# Changing a nanobody against ORF9

Target, ORF9 (possibly a single domain of it): MAKNRSKKAARFGAFAERAAFGRYGLEPDRDSWHDARDRDGRPWDVKACMLSRDSARFRLWADQHSRLRSEGGGYVFVGYLPRGSGIQVKQMRTVRAASITAEFYTAGNHAKGDQLKIPPRAVFVR

Starting nanobody, numbered sequentially along its chain: EVQLVESGGGLVQAGGSLRLSCVASGITISKDTMAWYRQPPGNERDWVATILEESTTYADSVKGRFTVSRDNAKNTLYLQMNSLEPEDTATYYCWDVEHRIWGQGTLVTVSS

Predicted starting complex, target first:
């Protein structure tokens, strides 16, 4: 059960990533700490979440966030629902890393990582 | 070699319809993420629509009027444009995300 959900989630994440690239004209950057770059060379990372889940959250990592911010990049947030073997994108938005002012915190078991969880309603209402 | 070639643009009266084609050669687009963009005169390229497998998404300004589709046997991406408005005047480009290839564009002019 858990393995099947992990494989399905990874596939859905890949679909969401591809949709984001198509929407924003992003070029994939496979051997890097981020997912893609725009035409100006700014880095972008795709964060996807399944909207049908009550606990849906986007998770950001402080190290990646700092690099995105320093290079003028940001995130593509994708909210989706499953549809057949793929997804239906419901909402999608870019947010520059510099515009995110919330504080990152250290999760218990993650010795090197600070994180920030953002609910979909905080991203897509604005 | 490897290219995307748009066609089907032209001059049309407001309220009219056009179908754009984007024919791929040198690559197979059947499983690729494909998108239509448009560049109005003197402006930046704006996103119009994306197709990924059978899932489609559209810019708010074209929802209900434009339909993206593809014919895998012909290795061709389509954009059906109905109820055209003067604000739809632009050069339309197709984009293959995975292969990082843009077409040359086809001009659509909508007169009032």
């Amino acid at each position: 059960m858990a393995k099947n959900r992990s494989k399905k989630a990874a596939r859905f994440g890949a679909f969401a990533e591809r949709a984001a690239f198509g929407r924003y004209g992003l070029e994939p950057d496979r051997d890097s700490w981020h997912d893609a770059r725009d035409r100006d060379g700014r880095p972008w990372d795709v964060k996807a979440c399944m909207l049908s889940r009550d606990s849906a959250r986007f998770r950001l990592w402080a190290d990646q966030h700092s690099r995105l911010r320093s290079e003028g990049g940001g995130y593509v947030f994708v909210g989706y629902l499953p549809r057949g073997s793929g997804i239906q994108v419901k909402q999608m938005r870019t947010v520059r890393a510099a515009s995110i002012t919330a504080e990152f915190y250290t999760a218990g078991n993650h010795a090197k990582g600070d994180q920030l969880k953002i609910p979909p309603r905080a991203v897509f209402v604005r | 070699e490897v290219q995307l070639v748009e066609s089907g643009g032209g001059l049309v009266q407001a309220g009219g319809s056009l179908r754009l084609s984007c024919v791929a050669s040198g690559i197979t687009i059947s499983k690729d993420t494909m998108a239509w963009y448009r560049q109005p005169p003197g402006n930046e390229r704006d996103w119009v629509a994306t197709i990924l497998e059978e899932s489609t998404t559209y810019a708010d300004s074209v929802k209900g009027r434009f339909t993206v589709s593809r014919d895998n046997a012909k290795n061709t991406l389509y954009l059906q444009m109905n109820s055209l408005e003067p604000e739809d005047t632009a050069t339309y480009y197709c984009w293959d995300v995975e292969h990082r290839i843009w077409g040359q564009g086809t001009l659509v002019t909508v007169s009032s």

All structures and binding effects here come from computation, not measurement.

## Mutant 1: L52I and R100T

Binder L52 (CDR2) rests against target F15 and R18, while R100 (CDR3) lies along target E27 and P28 and hydrogen-bonds to the P28 backbone. What happens when both become beta-branched residues?

Result: A large predicted loss, with no reliable placement on the target. Threonine may be too short to replace arginine's contacts, though either change could be responsible. The starting design remains the current lead.

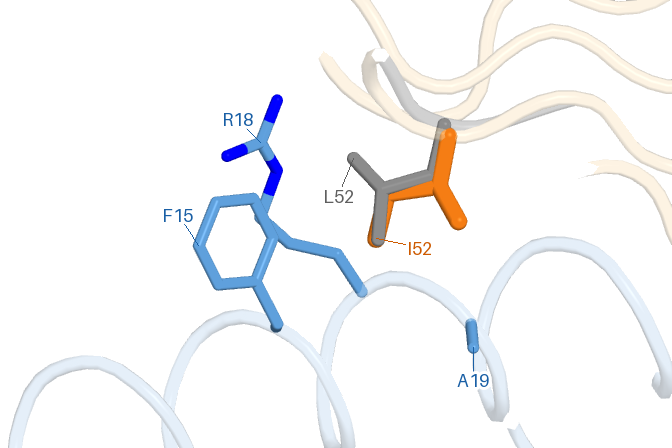
L52I by target F15, R18 and A19, overlaid on the earlier pose, with the old side chain gray, the new one orange and target residues blue. These views use one predicted model apiece and draw its polar contacts as dashes; some don't hold up in repeat predictions, and the text doesn't count them.

## Mutant 2: S55N and R100N

Binder S55 (CDR2) hydrogen-bonds to the backbone of target I87, and R100 reaches target E27 and P28. Can asparagine do both jobs?

Result: The mutant comes out far behind in the prediction, and its pose is uncertain. Asparagine is larger than serine and shorter than arginine, so it may misplace either hydrogen bond.

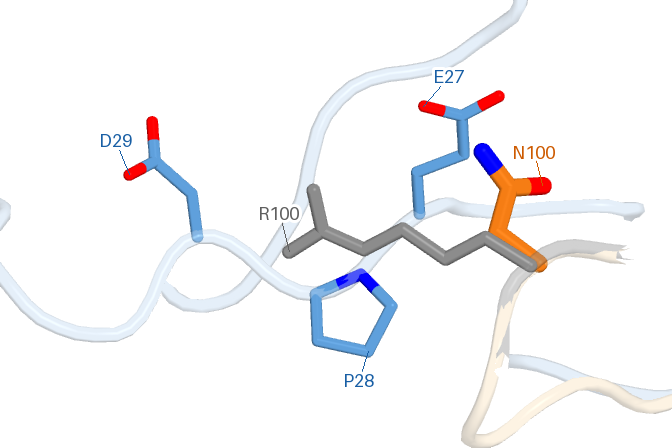
R100N near target E27, P28 and D29, overlaid on the earlier pose.

## Mutant 3: A35Y and V97N

Binder A35 (CDR1) grazes target G22, and V97 (CDR3) sits against target F21. How do a large ring and a polar amide fare here?

Result: The pair underperforms badly in silico, without a dependable pose. Tyrosine may crowd the target helix, and asparagine is a poor partner for a nonpolar ring.

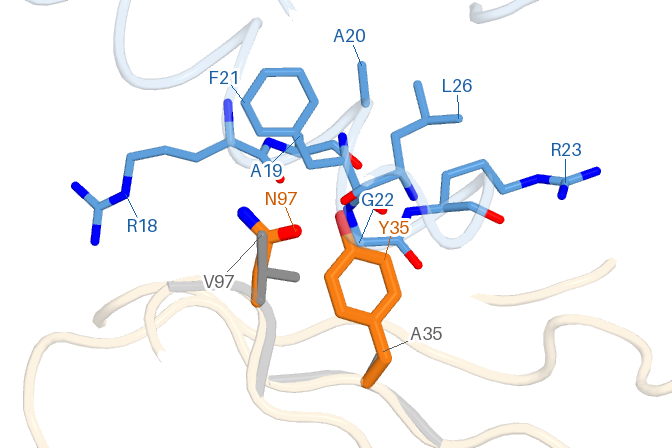
A35Y and V97N by target R18, F21, G22 and R23, overlaid on the earlier pose.

## Mutant 4: T50R and E53Y

In the binder's CDR2, T50 lightly touches target G22 and R23, and E53 leans on target F15. Do larger side chains suit them?

Result: These changes are predicted to destabilize the complex severely, and no clear pose emerges. Arginine would bring bulk and like charge toward target R23, though tyrosine may also fit poorly.

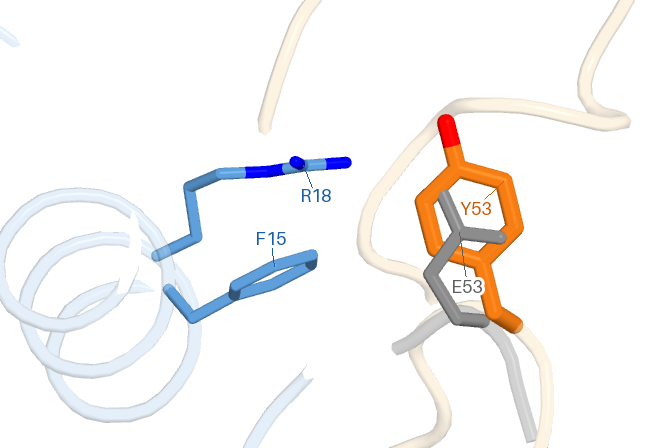
E53Y by target F15 and R18, overlaid on the earlier pose.

## Mutant 5: E54G and E98D

Binder E54 (CDR2) has no consistent target contact, while E98 (CDR3) forms a salt bridge with target R18. What follows from trimming both?

Result: A large predicted gain, making this the current lead. D98 keeps the salt bridge, and the G54 backbone hydrogen-bonds to target R83. Binder L52 now meets target I87, and E53 hydrogen-bonds to target S85. Binder K31 and T33 lose their hydrogen bonds to R18, and L52 no longer rests on it. Glycine's flexibility may let CDR2 settle against the target strand, but the shorter acid could contribute too.

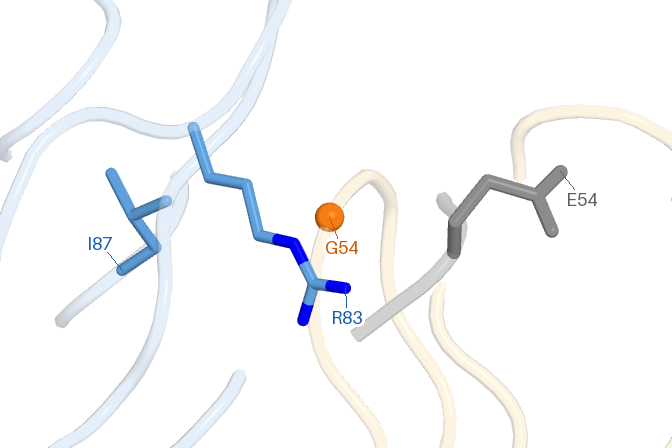
E54G by target R83 and I87, with the old binder overlaid on the new pose.

## Mutant 6: T33L and V97P

Binder T33 (CDR1) lies against target R18, and V97 against target F21. Can leucine and proline take over?

Result: The mutant falls far behind the current lead in the prediction and cannot be placed reliably. Leucine may crowd R18, or proline may distort the CDR3 backbone.

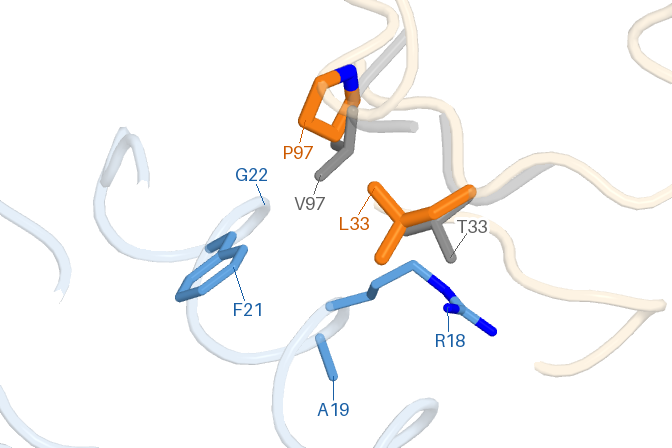
T33L and V97P by target R18, A19, F21 and G22, overlaid on the earlier pose.

## Mutant 7: E53N and S55N

Binder E53 touches target F15, S85 and G86, hydrogen-bonds to S85 and pairs backbones with I87. Binder S55 brushes target I87, Q88 and V89. What do two asparagines do?

Result: They underperform by a wide margin in silico. N53 retains only F15, and N55 merely skims target R83 and I87. Binder Y37 gains a hydrogen bond to the target Y24 backbone, but L52 loses I87. CDR2 appears to peel away from the strand.

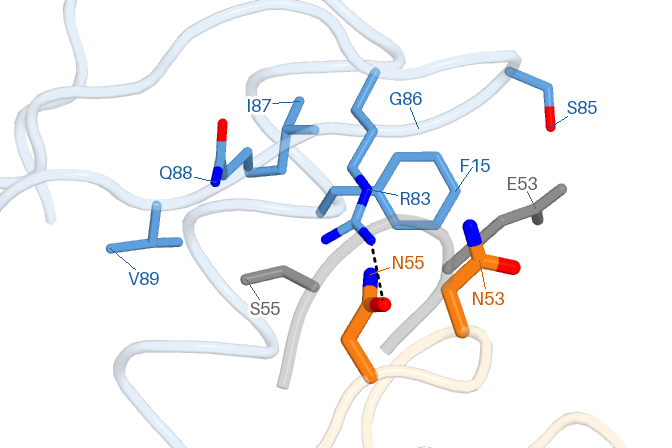
E53N and S55N by target F15, R83 and S85 through V89.

## Mutant 8: T50E and E53M

Binder T50 sits at the edge of target G22 and R23, while E53 spans target F15 and S85 through I87. What if 50 becomes acidic and 53 nonpolar?

Result: The prediction shows a large loss and no trustworthy pose. Glutamate may be hard to accommodate so near the helix backbone, though this pair cannot separate the two changes.

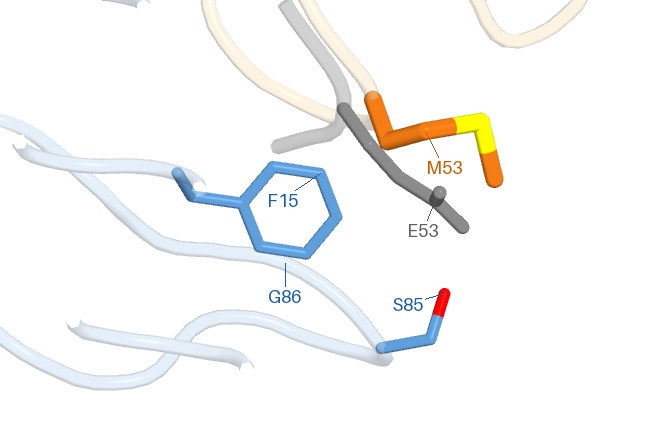
E53M by target F15, S85 and G86, overlaid on the earlier pose.

## Mutant 9: G54V and R100T

Binder G54 hydrogen-bonds through its backbone to target R83. Binder R100 touches target P28, near the like-charged target R30. How do valine and threonine compare?

Result: The mutant is predicted to destabilize the complex greatly, leaving its pose unresolved. Valine may restrict the CDR2 turn, and any relief of charge repulsion at 100 may cost the P28 contact.

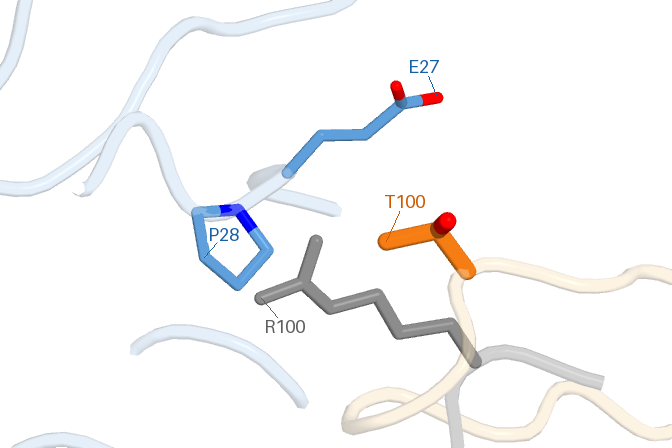
R100T by target E27 and P28.

## Mutant 10: T50H and V97N

Binder T50 just reaches target G22 and R23, and V97 covers target F21. Do histidine and asparagine suit these sites?

Result: This pair comes out far behind in the prediction, with no convincing placement. Both mutants containing V97N fare poorly, consistent with F21 preferring a nonpolar partner, but histidine's bulk may matter too.

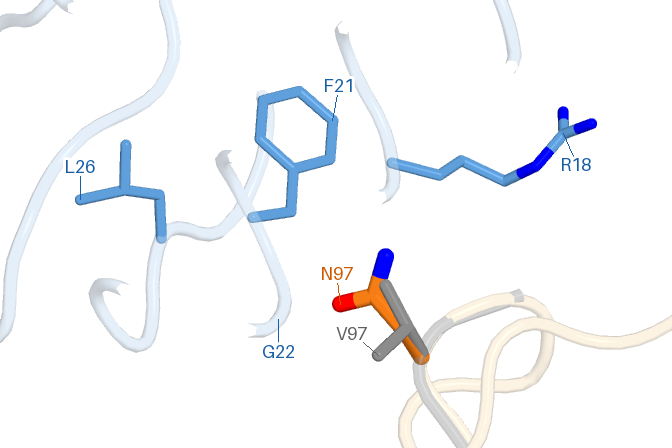
V97N by target R18, F21, G22 and L26, overlaid on the earlier pose.

## Mutant 11: E53Q and G54E

Binder E53 engages target F15 and S85 through I87, and G54 bonds to target R83. What happens if 53 turns neutral and 54 regains its glutamate?

Result: The mutant underperforms in silico. Q53 keeps only F15, E54 hardly reaches R83, and binder L52 loses target A19. No salt bridge replaces the backbone bond, which fits the idea that glycine helps seat this loop.

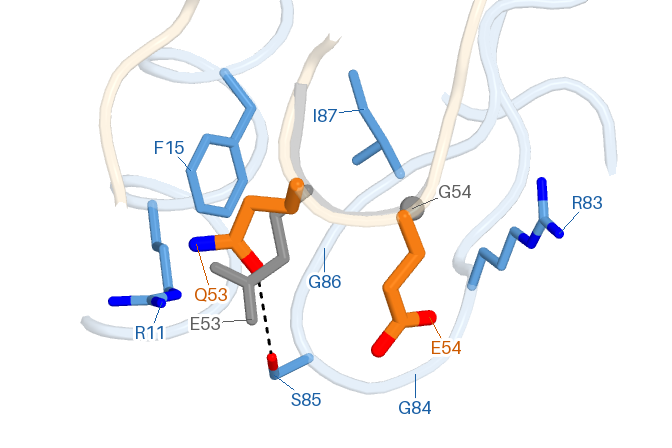
E53Q and G54E by target R11, F15 and R83 through I87.

## Mutant 12: A35F and T50W

Binder A35 and T50 both make glancing contact with target G22, and T50 also with R23. What do aromatic rings do here?

Result: A heavy predicted loss, with no well-defined pose. The light contacts probably reflect a close approach to the helix, with little spare room for rings.

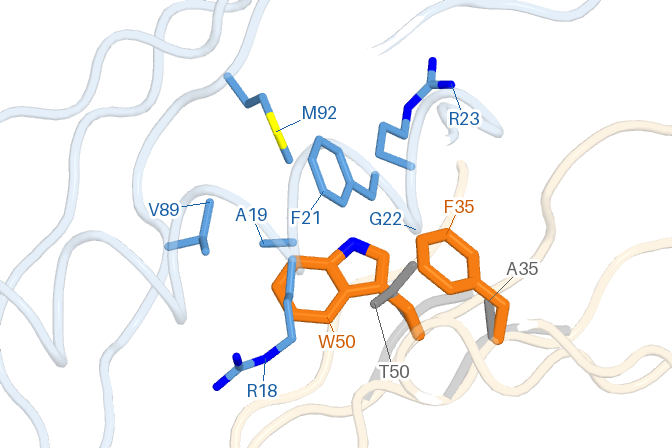
A35F and T50W by target F21, G22, R23, V89 and M92, overlaid on the earlier pose.

## Mutant 13: E53D and W95N

Binder E53 stretches between target F15 and the I87 strand, and W95 (CDR3) lies across target F21, G22 and G25. Can smaller polar residues substitute?

Result: In silico the mutant underperforms severely and finds no reliable pose. Asparagine cannot reproduce tryptophan's broad surface, and aspartate has less reach than glutamate. Either could explain it.

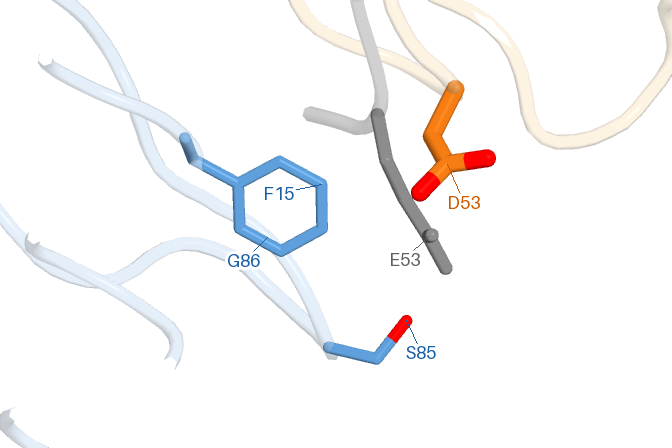
E53D by target F15, S85 and G86, overlaid on the earlier pose.

## Mutant 14: E53M and D98N

Binder E53 touches target F15 and bonds to S85 and I87, while D98 forms a salt bridge with target R18. What does removing both charges do?

Result: The mutant comes out ahead in the prediction and becomes the current lead. M53 gives up S85 and G86 but keeps F15 and the I87 backbone pairing. N98 rests against R18 and hydrogen-bonds to it. Methionine plausibly suits the aromatic ring, and neutral residues are generally easier to bury. Its presence here casts suspicion on T50E in mutant 8.

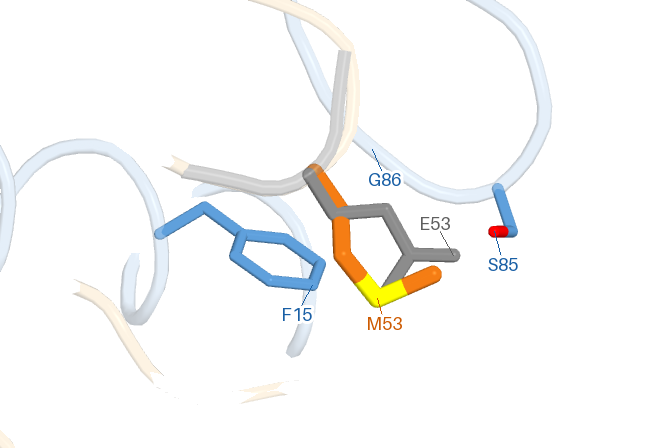
E53M by target F15, S85 and G86.

## Mutant 15: L52I and M53Q

Binder L52 contacts target F15, A19 and I87, and M53 touches F15 and pairs with the I87 backbone. How do similarly sized replacements fare?

Result: The prediction is about even, so the current lead stays. I52 loses F15, Q53 keeps both of methionine's contacts, and binder S55 gains a hydrogen bond to the I87 backbone. Both changes seem tolerated here, pointing tentatively to R100T in mutant 1 and G54E in mutant 11 as the costly ones.

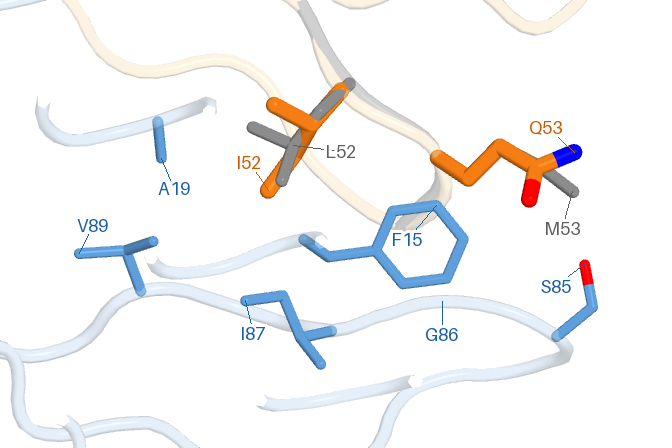
L52I and M53Q by target F15, A19, S85 through I87, and V89.

## Mutant 16: L52I and S55E

Binder L52 sits among target F15, A19 and I87, and S55 lies against target Q88. What happens when isoleucine is paired with an acid at 55?

Result: A large predicted loss. E55 forms a salt bridge with target R83, and binder R45 and R100 gain hydrogen bonds to target R39 and P28, respectively. However, I52 touches only F15, M53 loses its I87 pairing, and N98 leaves R18. Since isoleucine is tolerated in mutant 15, glutamate probably pulls the loop out of position.

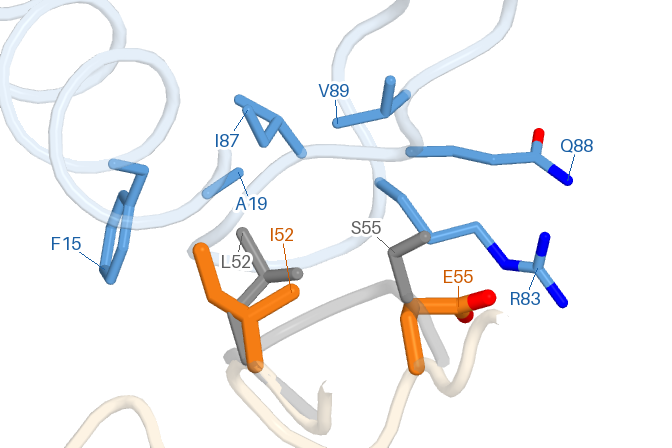
L52I and S55E by target F15, A19, R83 and I87 through V89.

## Mutant 17: L52V and T57L

Binder L52 meets target F15, A19 and I87, whereas T57 (CDR2) has no lasting contact in the current lead. What if 52 shrinks and 57 grows?

Result: These changes are predicted to stabilize the complex, and the mutant becomes the current lead. V52 keeps F15 and A19, and L57 reaches target V89. Binder T50 now nestles against target G22 and hydrogen-bonds to the G22 and R23 backbones. Valine may allow a closer approach while leucine adds nonpolar contact, though neither is tested alone.

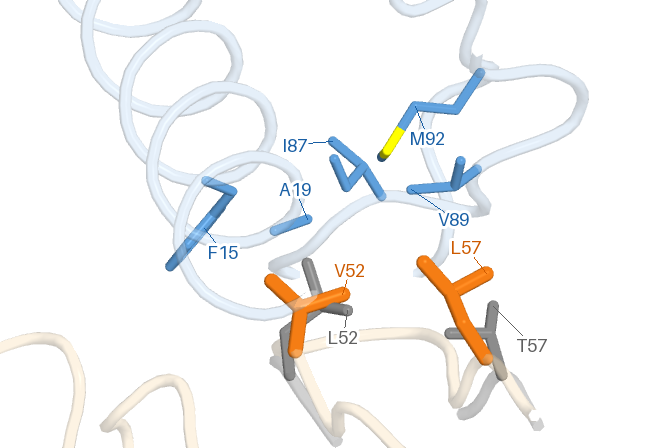
L52V and T57L by target F15, A19, I87, V89 and M92.

## Mutant 18: T33Y and T50S

Binder T33 rests on target R18, and T50 bonds to the backbones of target G22 and R23. Can two other hydroxyl-bearing residues stand in?

Result: The mutant comes out far behind in the prediction and adopts a different pose. Y33 touches target P119, and S50 hydrogen-bonds to the target A122 backbone. Tyrosine may not fit beside R18, or threonine's methyl group may matter at 50. Contacts at the new site cannot settle which.

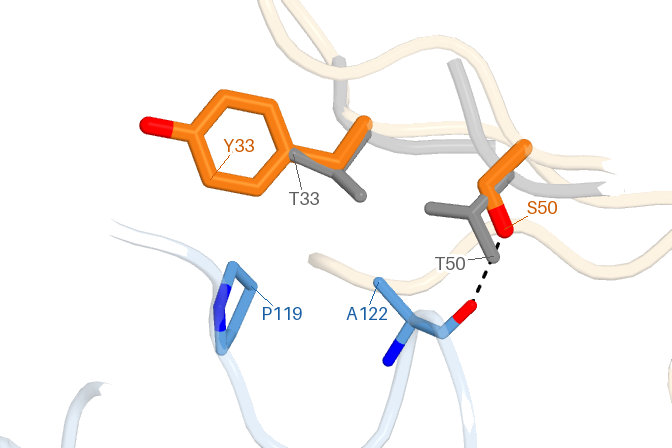
T33Y and T50S by target P119 and A122, with the old binder overlaid on the new pose.

## The final design

Mutant 17 is the best overall, far ahead of the start in the prediction and with a confidently modelled interface. It carries L52V, E53M, E54G, T57L and E98N.

Final sequence: EVQLVESGGGLVQAGGSLRLSCVASGITISKDTMAWYRQPPGNERDWVATIVMGSTLYADSVKGRFTVSRDNAKNTLYLQMNSLEPEDTATYYCWDVNHRIWGQGTLVTVSS

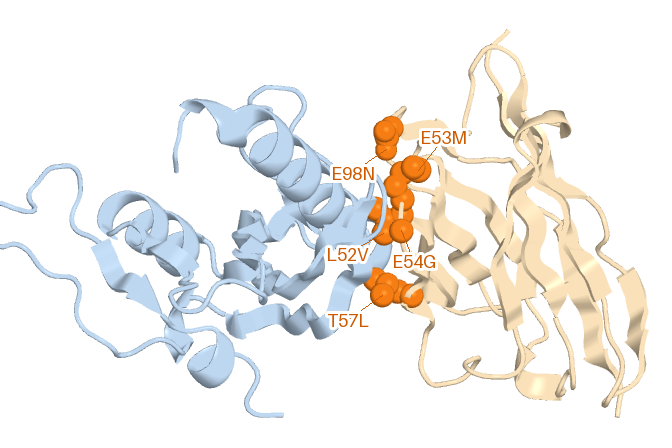
The final complex, with the target pale blue, the binder pale orange and side chains that differ from the start as orange spheres.

## What this target wants

The predictions favor a close fit along the target helix from F15 to Y24. Binder W95 and V97 give target F21 nonpolar cover, while T33 and neutral N98 meet R18. Binder Y37 and T50 hydrogen-bond to the backbone around G22 and R23, and W47 lies against R23. At the edges, binder R100 touches target P28, and E44 forms a salt bridge with target R39.

They also favor a CDR2 that links this helix to the I87 strand. That means a compact nonpolar residue at 52, a long unbranched one such as methionine or glutamine at 53, glycine at 54, serine at 55 for backbone hydrogen bonds, and leucine at 57 against target V89.

The predictions argue against bulk at binder 33, 35 and 50, larger residues at 54 and 55, asparagine at 95 or 97, proline at 97, and shortening R100. Because every change comes in a pair, these preferences are inferences. Overall, keeping the backbone pairing and close fit looks more valuable than adding a salt bridge.